The target was an NADPH-dependent FMN reductase-like domain-containing protein from Bacteroidota.

Target sequence: MKKGVIILGSSNSNGTTKSIANFISTRTNFPIIDLKTKKIGEFDYEFKNRDDDFLPLIRHIVEEYQIVVFATPVYWYAMSGTMKIFFDRLSDCLKTEKETGRKLRGMEMAVVCCGCDQELKDGFYMPFKETAKYLGMRYMADMYCVEESGLPTIHEDEVESFLASIKDGHSVLS

Starting minibinder sequence: MSERERDLALREEIRRQMRILLRILIILSNAKADVREDADVRKKPEVLKALNAAIEVVDKSLDELTAEKARVRARIRQQ

Modelled complex:
């Protein structure tokens, strides 16, 4: 089976995204790296944050895992601010850390997100898909979970398809 | 009842059971994470062992139901 990691980019006040991440971790044995535990500063063209936690983290990811699963709440129709800072810092991999950036080629990406609306607005996954394409990663699957009464709403066919894609590398449609 | 009707009914029963087990697994997975993150849980090793055992049973049952659903789906497509 593929070796993968879950990157969790939620605040500690939203338990639903963490709840789904814990569930995926149980089903896949992928460890969770919670970005809240990392000191990752904004991207800047002078690389003032180059000594923070981002570079050790991204090096670890490319060296140890084949698939990265991003877990984020939906905040204002987009990924969380914490996740966005991580994505902005991928610019380091195009500039001062090109060797690490080249190791992203051929890796896989998947996304799970949670929100309170019954349906996710079109375009939410576009930043993930276009980033994967630009970096030479394969975009394997995505899944949206609705939070109702503090619990995620689960559709067994979507979960089955998502897990099959990230464990075995192909989509399972019901 | 025809063979097709029986298989369609079986598939729906499998899906129903899977929904229950998925909810249970979410609850167990989160309970395990809560226990692991808390330094002061009384009998922490024993509680984690019990949670892991329950997770293993549910996880295996979900795998078995997934495989059975695939076999039933294949039969329906051939009918």
């Amino acid at each position: 089976m593929k070796k993968g990691v879950i990157i969790l980019g939620s605040s500690n006040s939203n338990g639903t995204t963490k709840s789904i991440a814990n569930f995926i971790s149980t089903r896949t044995n992928f460890p969770i790296i919670d970005l809240k535990t990392k000191k990752i500063g904004e991207f800047d063209y002078e690389f003032k944050n180059r000594d923070d936690d981002f570079l050790p983290l991204i090096r670890h990811i490319v060296e140890e895992y084949q698939i990265v699963v991003f877990a984020t709440p939906v905040y204002w129709y987009a990924m969380s601010g914490t996740m966005k800072i991580f994505f902005d810092r991928l610019s380091d991999c195009l500039k001062t850390e090109k060797e690490t950036g080249r190791k992203l080629r051929g890796m896989e990406m998947a996304v799970v997100c949670c929100g309170c609306d019954q349906e996710l607005k079109d375009g939410f996954y576009m930043p993930f898909k276009e980033t994967a394409k630009y970096l030479g990663m394969r975009y394997m699957a995505d899944m949206y979970c609705v939070e109702e009464s503090g619990l995620p709403t689960i559709h067994e066919d979507e979960v089955e398809s998502f897990l099959a894609s990230i464990k075995d590398g192909h989509s399972v449609l019901s | 009842m025809s063979e097709r009707e029986r298989d369609l009914a079986l598939r729906e029963e499998i899906r129903r059971q899977m929904r229950i087990l998925l909810r249970i697994l979410i609850i167990l997975s989160n309970a395990k994470a809560d226990v692991r993150e808390d330094a002061d849980v009384r009998k922490k090793p024993e509680v984690l062992k019990a949670l892991n055992a329950a997770i293993e049973v549910v996880d295996k049952s979900l795998d078995e139901l997934t495989a059975e659903k695939a076999r039933v789906r294949a039969r329906i497509r051939q009918q």

All structures and binding effects described here were predicted by computation rather than measured.

The first step changed binder Ser29 to Tyr. The serine, in helix 1, lay against target Asn22 and hydrogen-bonded to target Thr26. Adding tyrosine was expected to make binding weaker, and the starting design remained the current lead. The ring rested on target Phe23 and Thr26 without the hydrogen bond. Binder Ile27 reached target Leu151, but binder Leu25 lost its packing against target Thr26 and Arg27, as did binder Arg19 against target Glu156. The larger side chain probably disturbed a close fit between the helices.

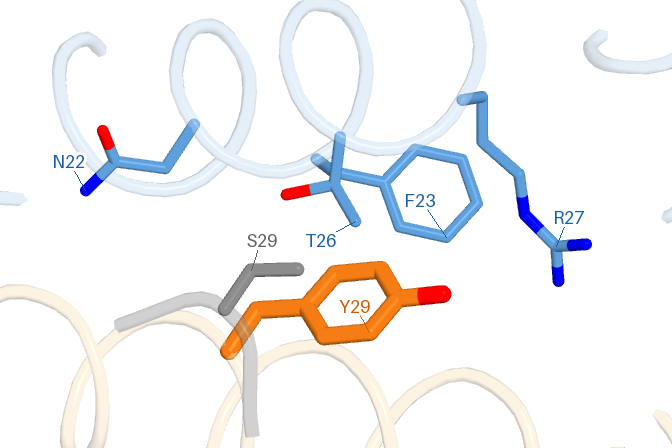
Binder Ser29 to Tyr, with the old side chain in gray, the new one in orange, and target Asn22, Phe23, Thr26 and Arg27 in blue. Throughout, dashed lines are the polar contacts of just the one model drawn; the text follows the consensus of the predictions, so the two can differ.

The next edit, Lys69 to Arg in binder helix 2, replaced a residue that formed salt bridges with target Asp157 and Glu160. Our calculations indicated that it was about neutral toward complex formation, and it was not kept. Arginine preserved these bridges amid some rearrangement of other contacts, suggesting that either positive side chain suited this acidic patch.

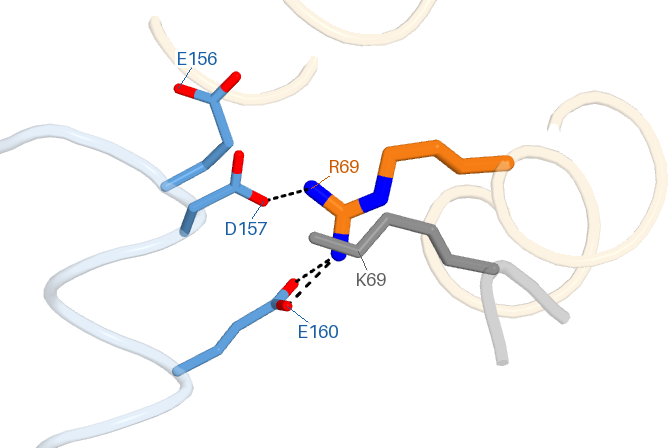
Binder Lys69 to Arg, with target Glu156, Asp157 and Glu160.

Binder Arg15, in helix 1, leaned on target Glu156 and paired with the charges of both Glu156 and Asp157. In the model, Arg15 to Lys appeared inconsequential for binding, so arginine stayed. Lysine still touched target Glu156 but formed neither salt bridge. Such bridges may have contributed little, as is common where water competes for the charged groups.

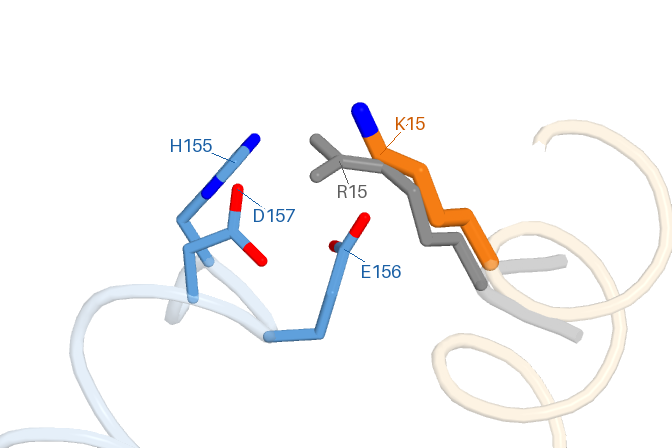
Binder Arg15 to Lys, with target His155, Glu156 and Asp157.

One turn along the same binder helix, Arg19 to Lys replaced another side chain that touched target Glu156 and formed a salt bridge with it. The prediction amounted to a neutral edit for binding, and the current lead was unchanged. Lysine had no persistent contact with the target, which implied that this bridge was dispensable, at least while the position remained positively charged.

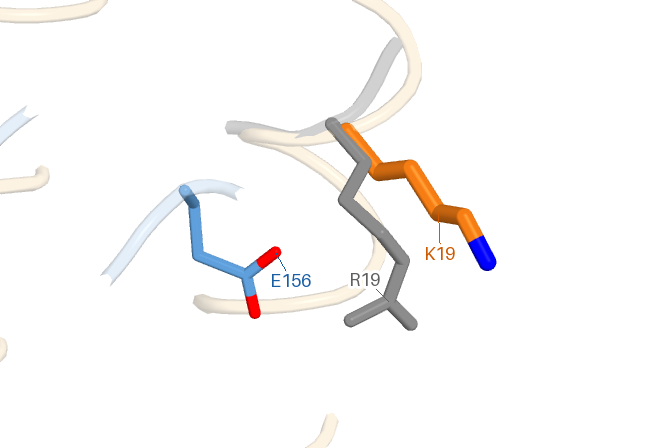
Binder Arg19 to Lys, with target Glu156.

Near the end of binder helix 2, Arg73 donated a hydrogen bond to the backbone of target Leu173. For Arg73 to Ser, predicted binding was steady, and the edit was set aside. The short serine made no lasting contact. A bond so close to the target's C terminus, where chains are often mobile, was probably worth little.

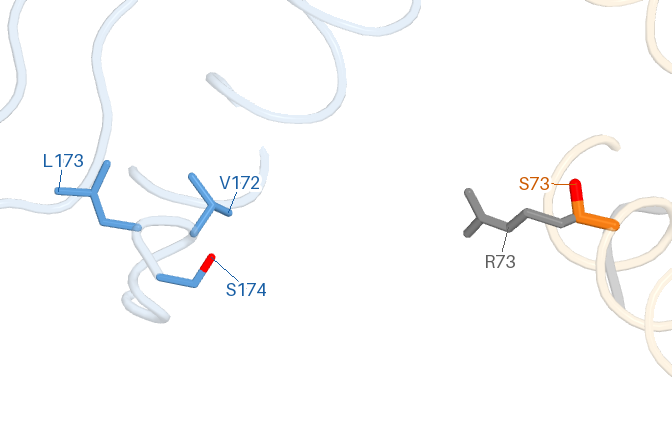
Binder Arg73 to Ser, with target Val172, Leu173 and Ser174.

The following step changed Leu62 to Glu in binder helix 2, where the leucine rested against target Arg27. Adding glutamate was expected to make binding little different, and leucine was retained. Glu62 formed a salt bridge with target Arg27 while binder Asp63 lost its own, and nearby packing shifted. One acid seemed to have taken over from another with no net gain.

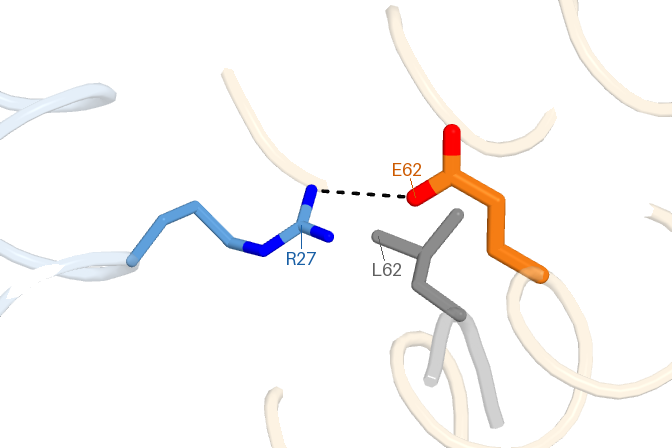
Binder Leu62 to Glu, with target Arg27.

In binder helix 1, Leu22 to Asn altered a residue that sat against target Phe23, Ile154 and Glu156. Our calculations indicated that the edit favored complex formation, and the variant became the current lead. The asparagine still met target Phe23 and Ile154 but no longer Glu156. Binder Asn30 also lost its hydrogen bond to the backbone of target Ser19 and its packing against target Asn22. These losses did not explain the gain, although a smaller, polar residue may have been easier to accommodate near the charged glutamate.

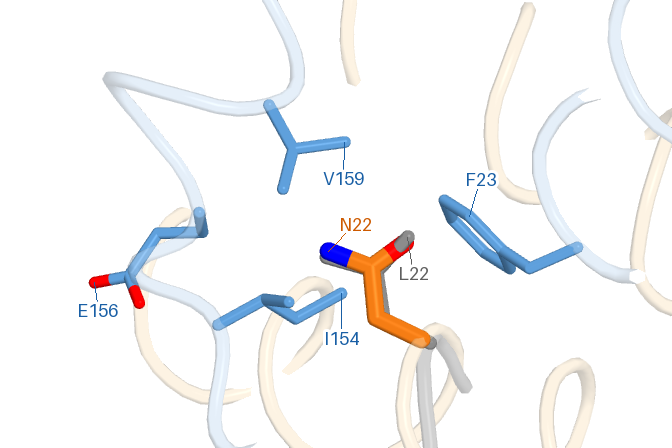
Binder Leu22 to Asn, with target Phe23, Ile154, Glu156 and Val159.

Next came Leu25 to Pro, in binder helix 1, where the leucine lay across target Phe23, Thr26 and Arg27. The edit appeared highly detrimental to computed binding and was discarded. The variant could not be placed reliably on the target. Proline lacks the backbone amide hydrogen that a helix needs, so it probably distorted this segment as well as removing the leucine's nonpolar surface.

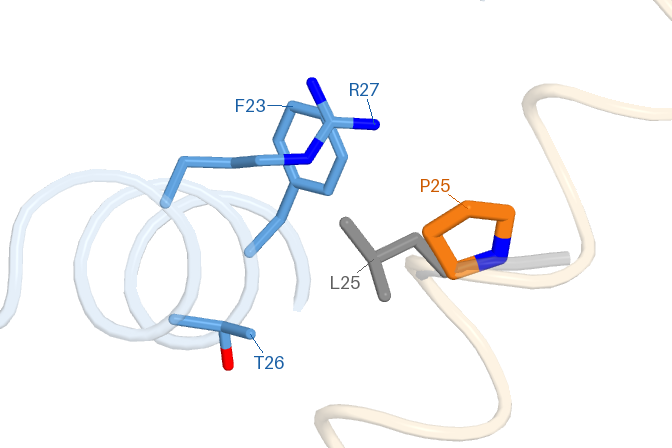
Binder Leu25 to Pro, with target Phe23, Thr26 and Arg27.

Binder Ser29 to Thr added a methyl group to the residue that touched target Asn22 and hydrogen-bonded to target Thr26. This represented a downgrade to predicted binding, and serine stayed. Threonine touched both target residues but lacked the hydrogen bond despite having a hydroxyl of its own. Its branched side chain may have kept that hydroxyl from pointing toward Thr26.

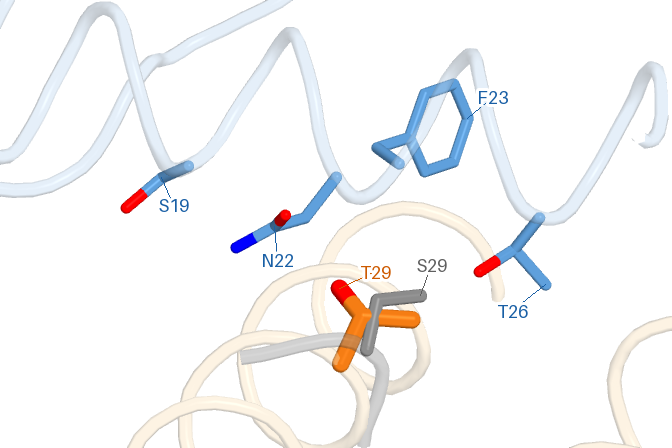
Binder Ser29 to Thr, with target Ser19, Asn22, Phe23 and Thr26.

Ile27 to His changed a residue of binder helix 1 that had no consistent contact with the target. For this edit, modelled binding was higher, and His27 joined binder Asn22 in the current lead. The histidine only grazed Leu151, in a target loop, which was too little to account for the result. Replacing a hydrophobic side chain at the rim of the interface with a more polar one may have helped.

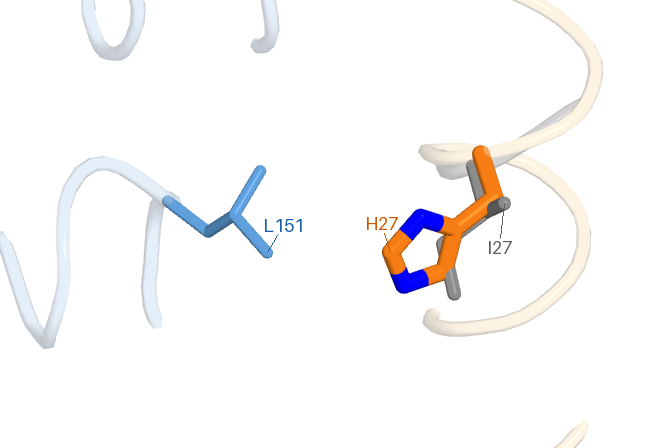
Binder Ile27 to His, with target Leu151.

Binder Ser29 to His put an imidazole ring in place of the serine that adjoined target Asn22 and bonded to target Thr26. Adding histidine here was expected to make binding much weaker, and the edit was dropped. No trustworthy bound arrangement emerged, so new contacts could not be assigned. The ring presumably could not reproduce the short-range bond of the serine hydroxyl in the space available.

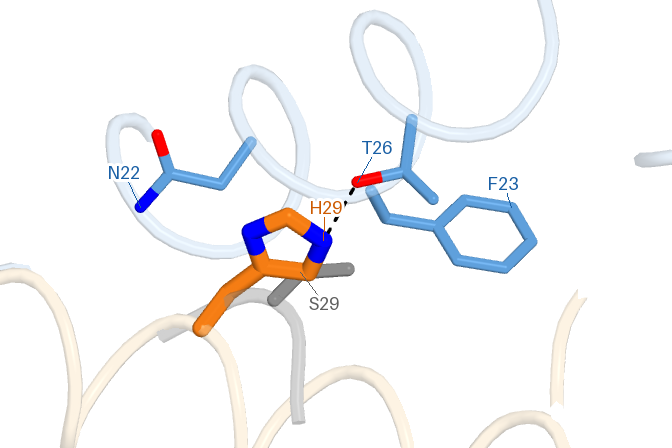
Binder Ser29 to His, with target Asn22, Phe23 and Thr26.

In the loop between the binder's helices, Ala39 to Lys introduced a charge at a position with no stable target contact. Our calculations indicated that the edit was essentially neutral toward complex formation, and alanine was kept. Lysine likewise found no partner, probably because the position lay too far from the target.

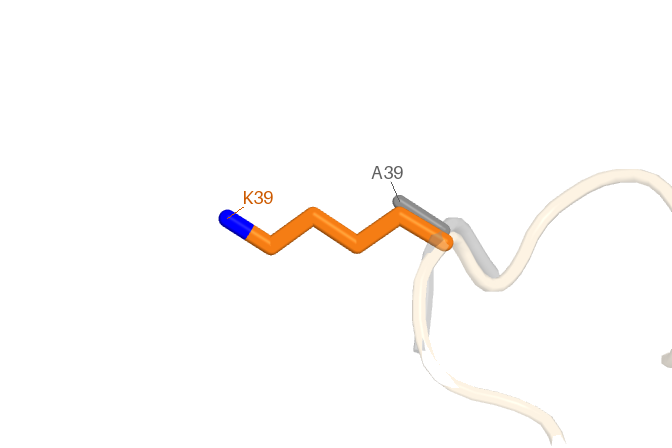
Binder Ala39 to Lys, with no target residue near enough to be drawn.

Ser29 to Gln placed a longer, flexible polar side chain where the binder's serine met target Asn22 and hydrogen-bonded to target Thr26. In the prediction it appeared severely detrimental to binding, and it was not carried forward. The binder's position on the target was left uncertain. The ability to form hydrogen bonds seemed insufficient here without the compact shape of serine.

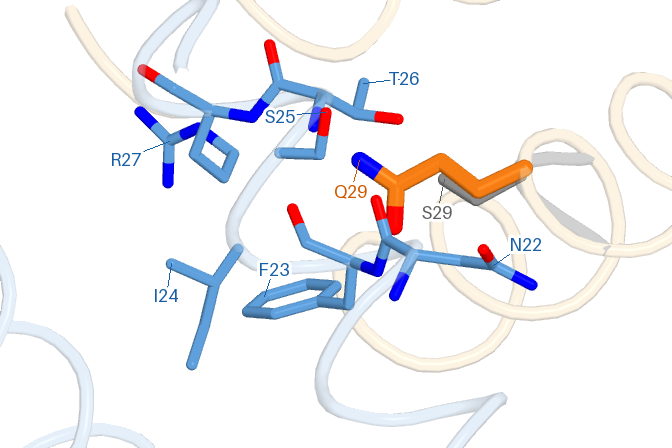
Binder Ser29 to Gln, laid onto the earlier design's pose, with target Asn22, Phe23, Thr26 and Arg27 among the residues drawn.

Binder Leu25 to Pro was then tried with His27 present, again removing the leucine that covered target Phe23, Thr26 and Arg27. It amounted to a large downgrade to computed binding, and the current lead stood. As before, no dependable complex was obtained, consistent with proline disrupting the helix at the center of the interface.

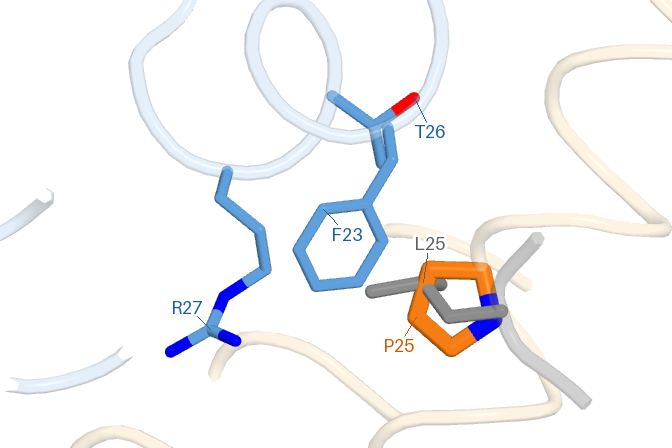
Binder Leu25 to Pro, shown beside target Phe23, Thr26 and Arg27.

Arg19 to Leu removed the charge from a residue of binder helix 1 that formed a salt bridge with target Glu156. For this edit, predicted binding was lower, and arginine remained. Leucine merely brushed target Ile154, while binder Met18 came against target Glu156 and binder Arg15 lost its bridge to target Asp157. Because lysine at position 19 had given up the Glu156 bridge without penalty, the likelier cause was the exchange of a positive, polar residue for a hydrophobic one beside an acidic surface.

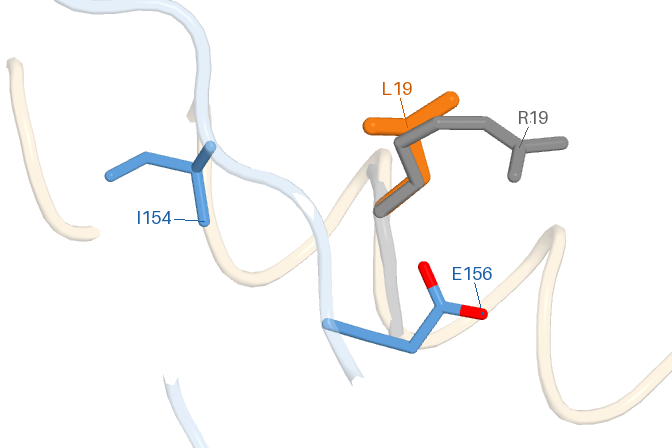
Binder Arg19 to Leu, with target Ile154 and Glu156.

Binder Ser29 to Thr was also revisited with His27 in place, the serine still lying against target Asn22 and bonding to target Thr26. Adding threonine was expected to make binding weaker, and it was not adopted. It again touched both residues without the hydrogen bond. This time binder Asn30 also lost its packing against target Ser19 and its hydrogen bond to target Asn22, suggesting that even an extra methyl group could unsettle the neighboring polar contacts.

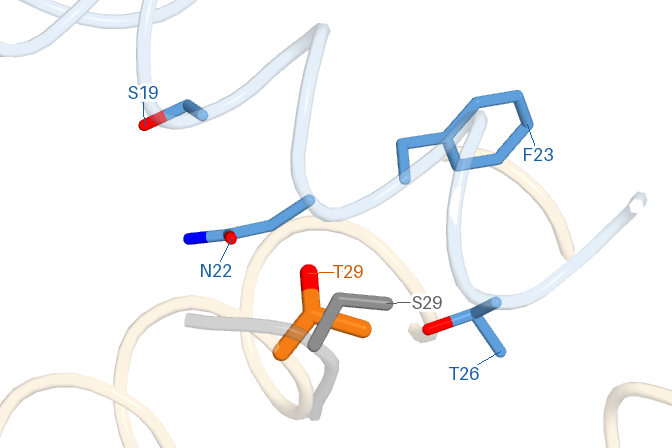
Binder Ser29 to Thr, shown beside target Ser19, Asn22, Phe23 and Thr26.

Another step changed Lys32 to Arg in binder helix 1, where the lysine had no regular partner on the target. Our calculations indicated that the edit favored complex formation, and it was taken into the current lead. Arginine formed a hydrogen bond to target Thr26, the residue also engaged by binder Ser29. Since the charge was unchanged, the benefit probably came from the longer reach and additional donors of the guanidinium group.

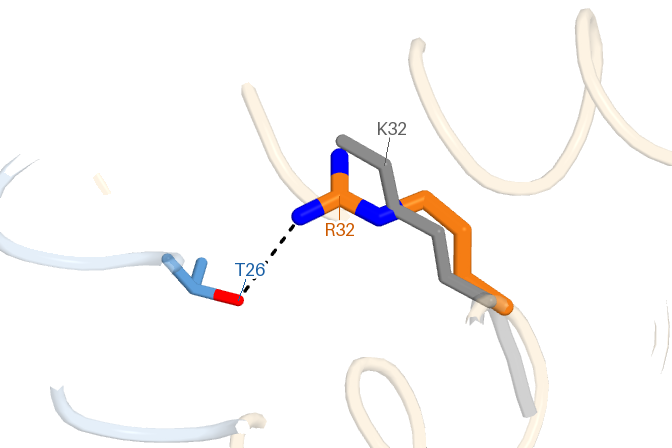
Binder Lys32 to Arg, with target Thr26.

In binder helix 2, Ile55 to His replaced a residue that made only glancing contact with target Thr26. The edit appeared strongly detrimental to modelled binding and was rejected. Histidine settled against Thr26, but binder Leu25 lost its contact there, and target Arg27 lost both its packing with binder Leu62 and its salt bridge with binder Asp63. The ring may have acted as a wedge, gaining its own contact at the expense of others on both binder helices.

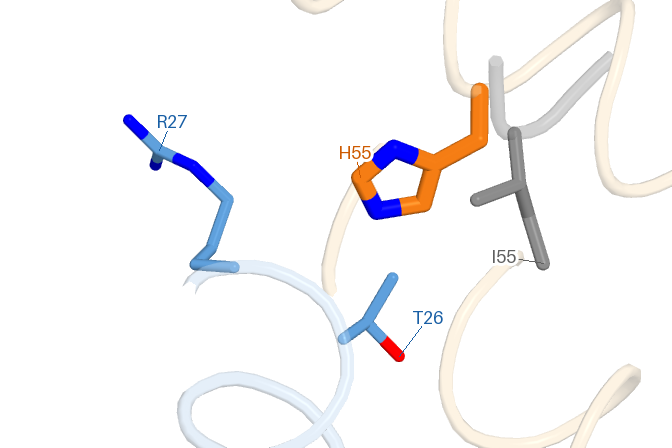
Binder Ile55 to His, with target Thr26 and Arg27.

The best design in the series carried Leu22 to Asn, Ile27 to His and Lys32 to Arg. Its predicted binding was far better than that of the starting design, and its interface was modelled with confidence.

Final minibinder sequence: MSERERDLALREEIRRQMRILNRILIHLSNARADVREDADVRKKPEVLKALNAAIEVVDKSLDELTAEKARVRARIRQQ

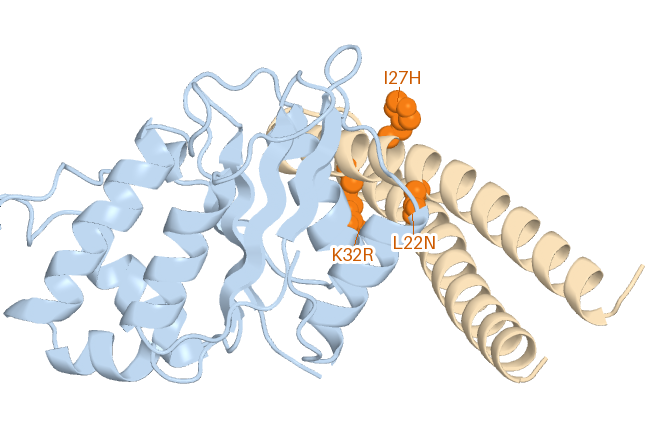
The whole final complex, with the target in pale blue, the binder in pale orange and the side chains that differ from the start as orange spheres.

Overall, the predictions favored a binder helix fitted closely against target Ser19, Asn22, Phe23, Thr26 and Arg27. Binder Leu25 and Ile26 supplied nonpolar packing around target Phe23, while binder position 22 did better with asparagine than leucine against target Phe23 and Ile154. Binder position 29 called for serine, whose small side chain bonded to target Thr26, and arginine was preferred to lysine at binder position 32, where it reached the same threonine. Histidine was preferred to isoleucine at binder position 27, for reasons the contacts left unclear. Binder Asn30 hydrogen-bonded to target Ser19 and Asn22, though neither it nor Ile26 was varied.

Around this center, the modelled interface paired opposite charges: binder Glu37 with target Lys18, binder Asp59 and Asp63 with target Arg27, and binder Arg15, Arg19 and Lys69 with the patch formed by target Glu156, Asp157 and Glu160. Lysine and arginine served about equally at each of those basic positions. The predictions argued against anything larger than serine at binder position 29, proline at 25, leucine in place of the positive charge at 19, and histidine at 55.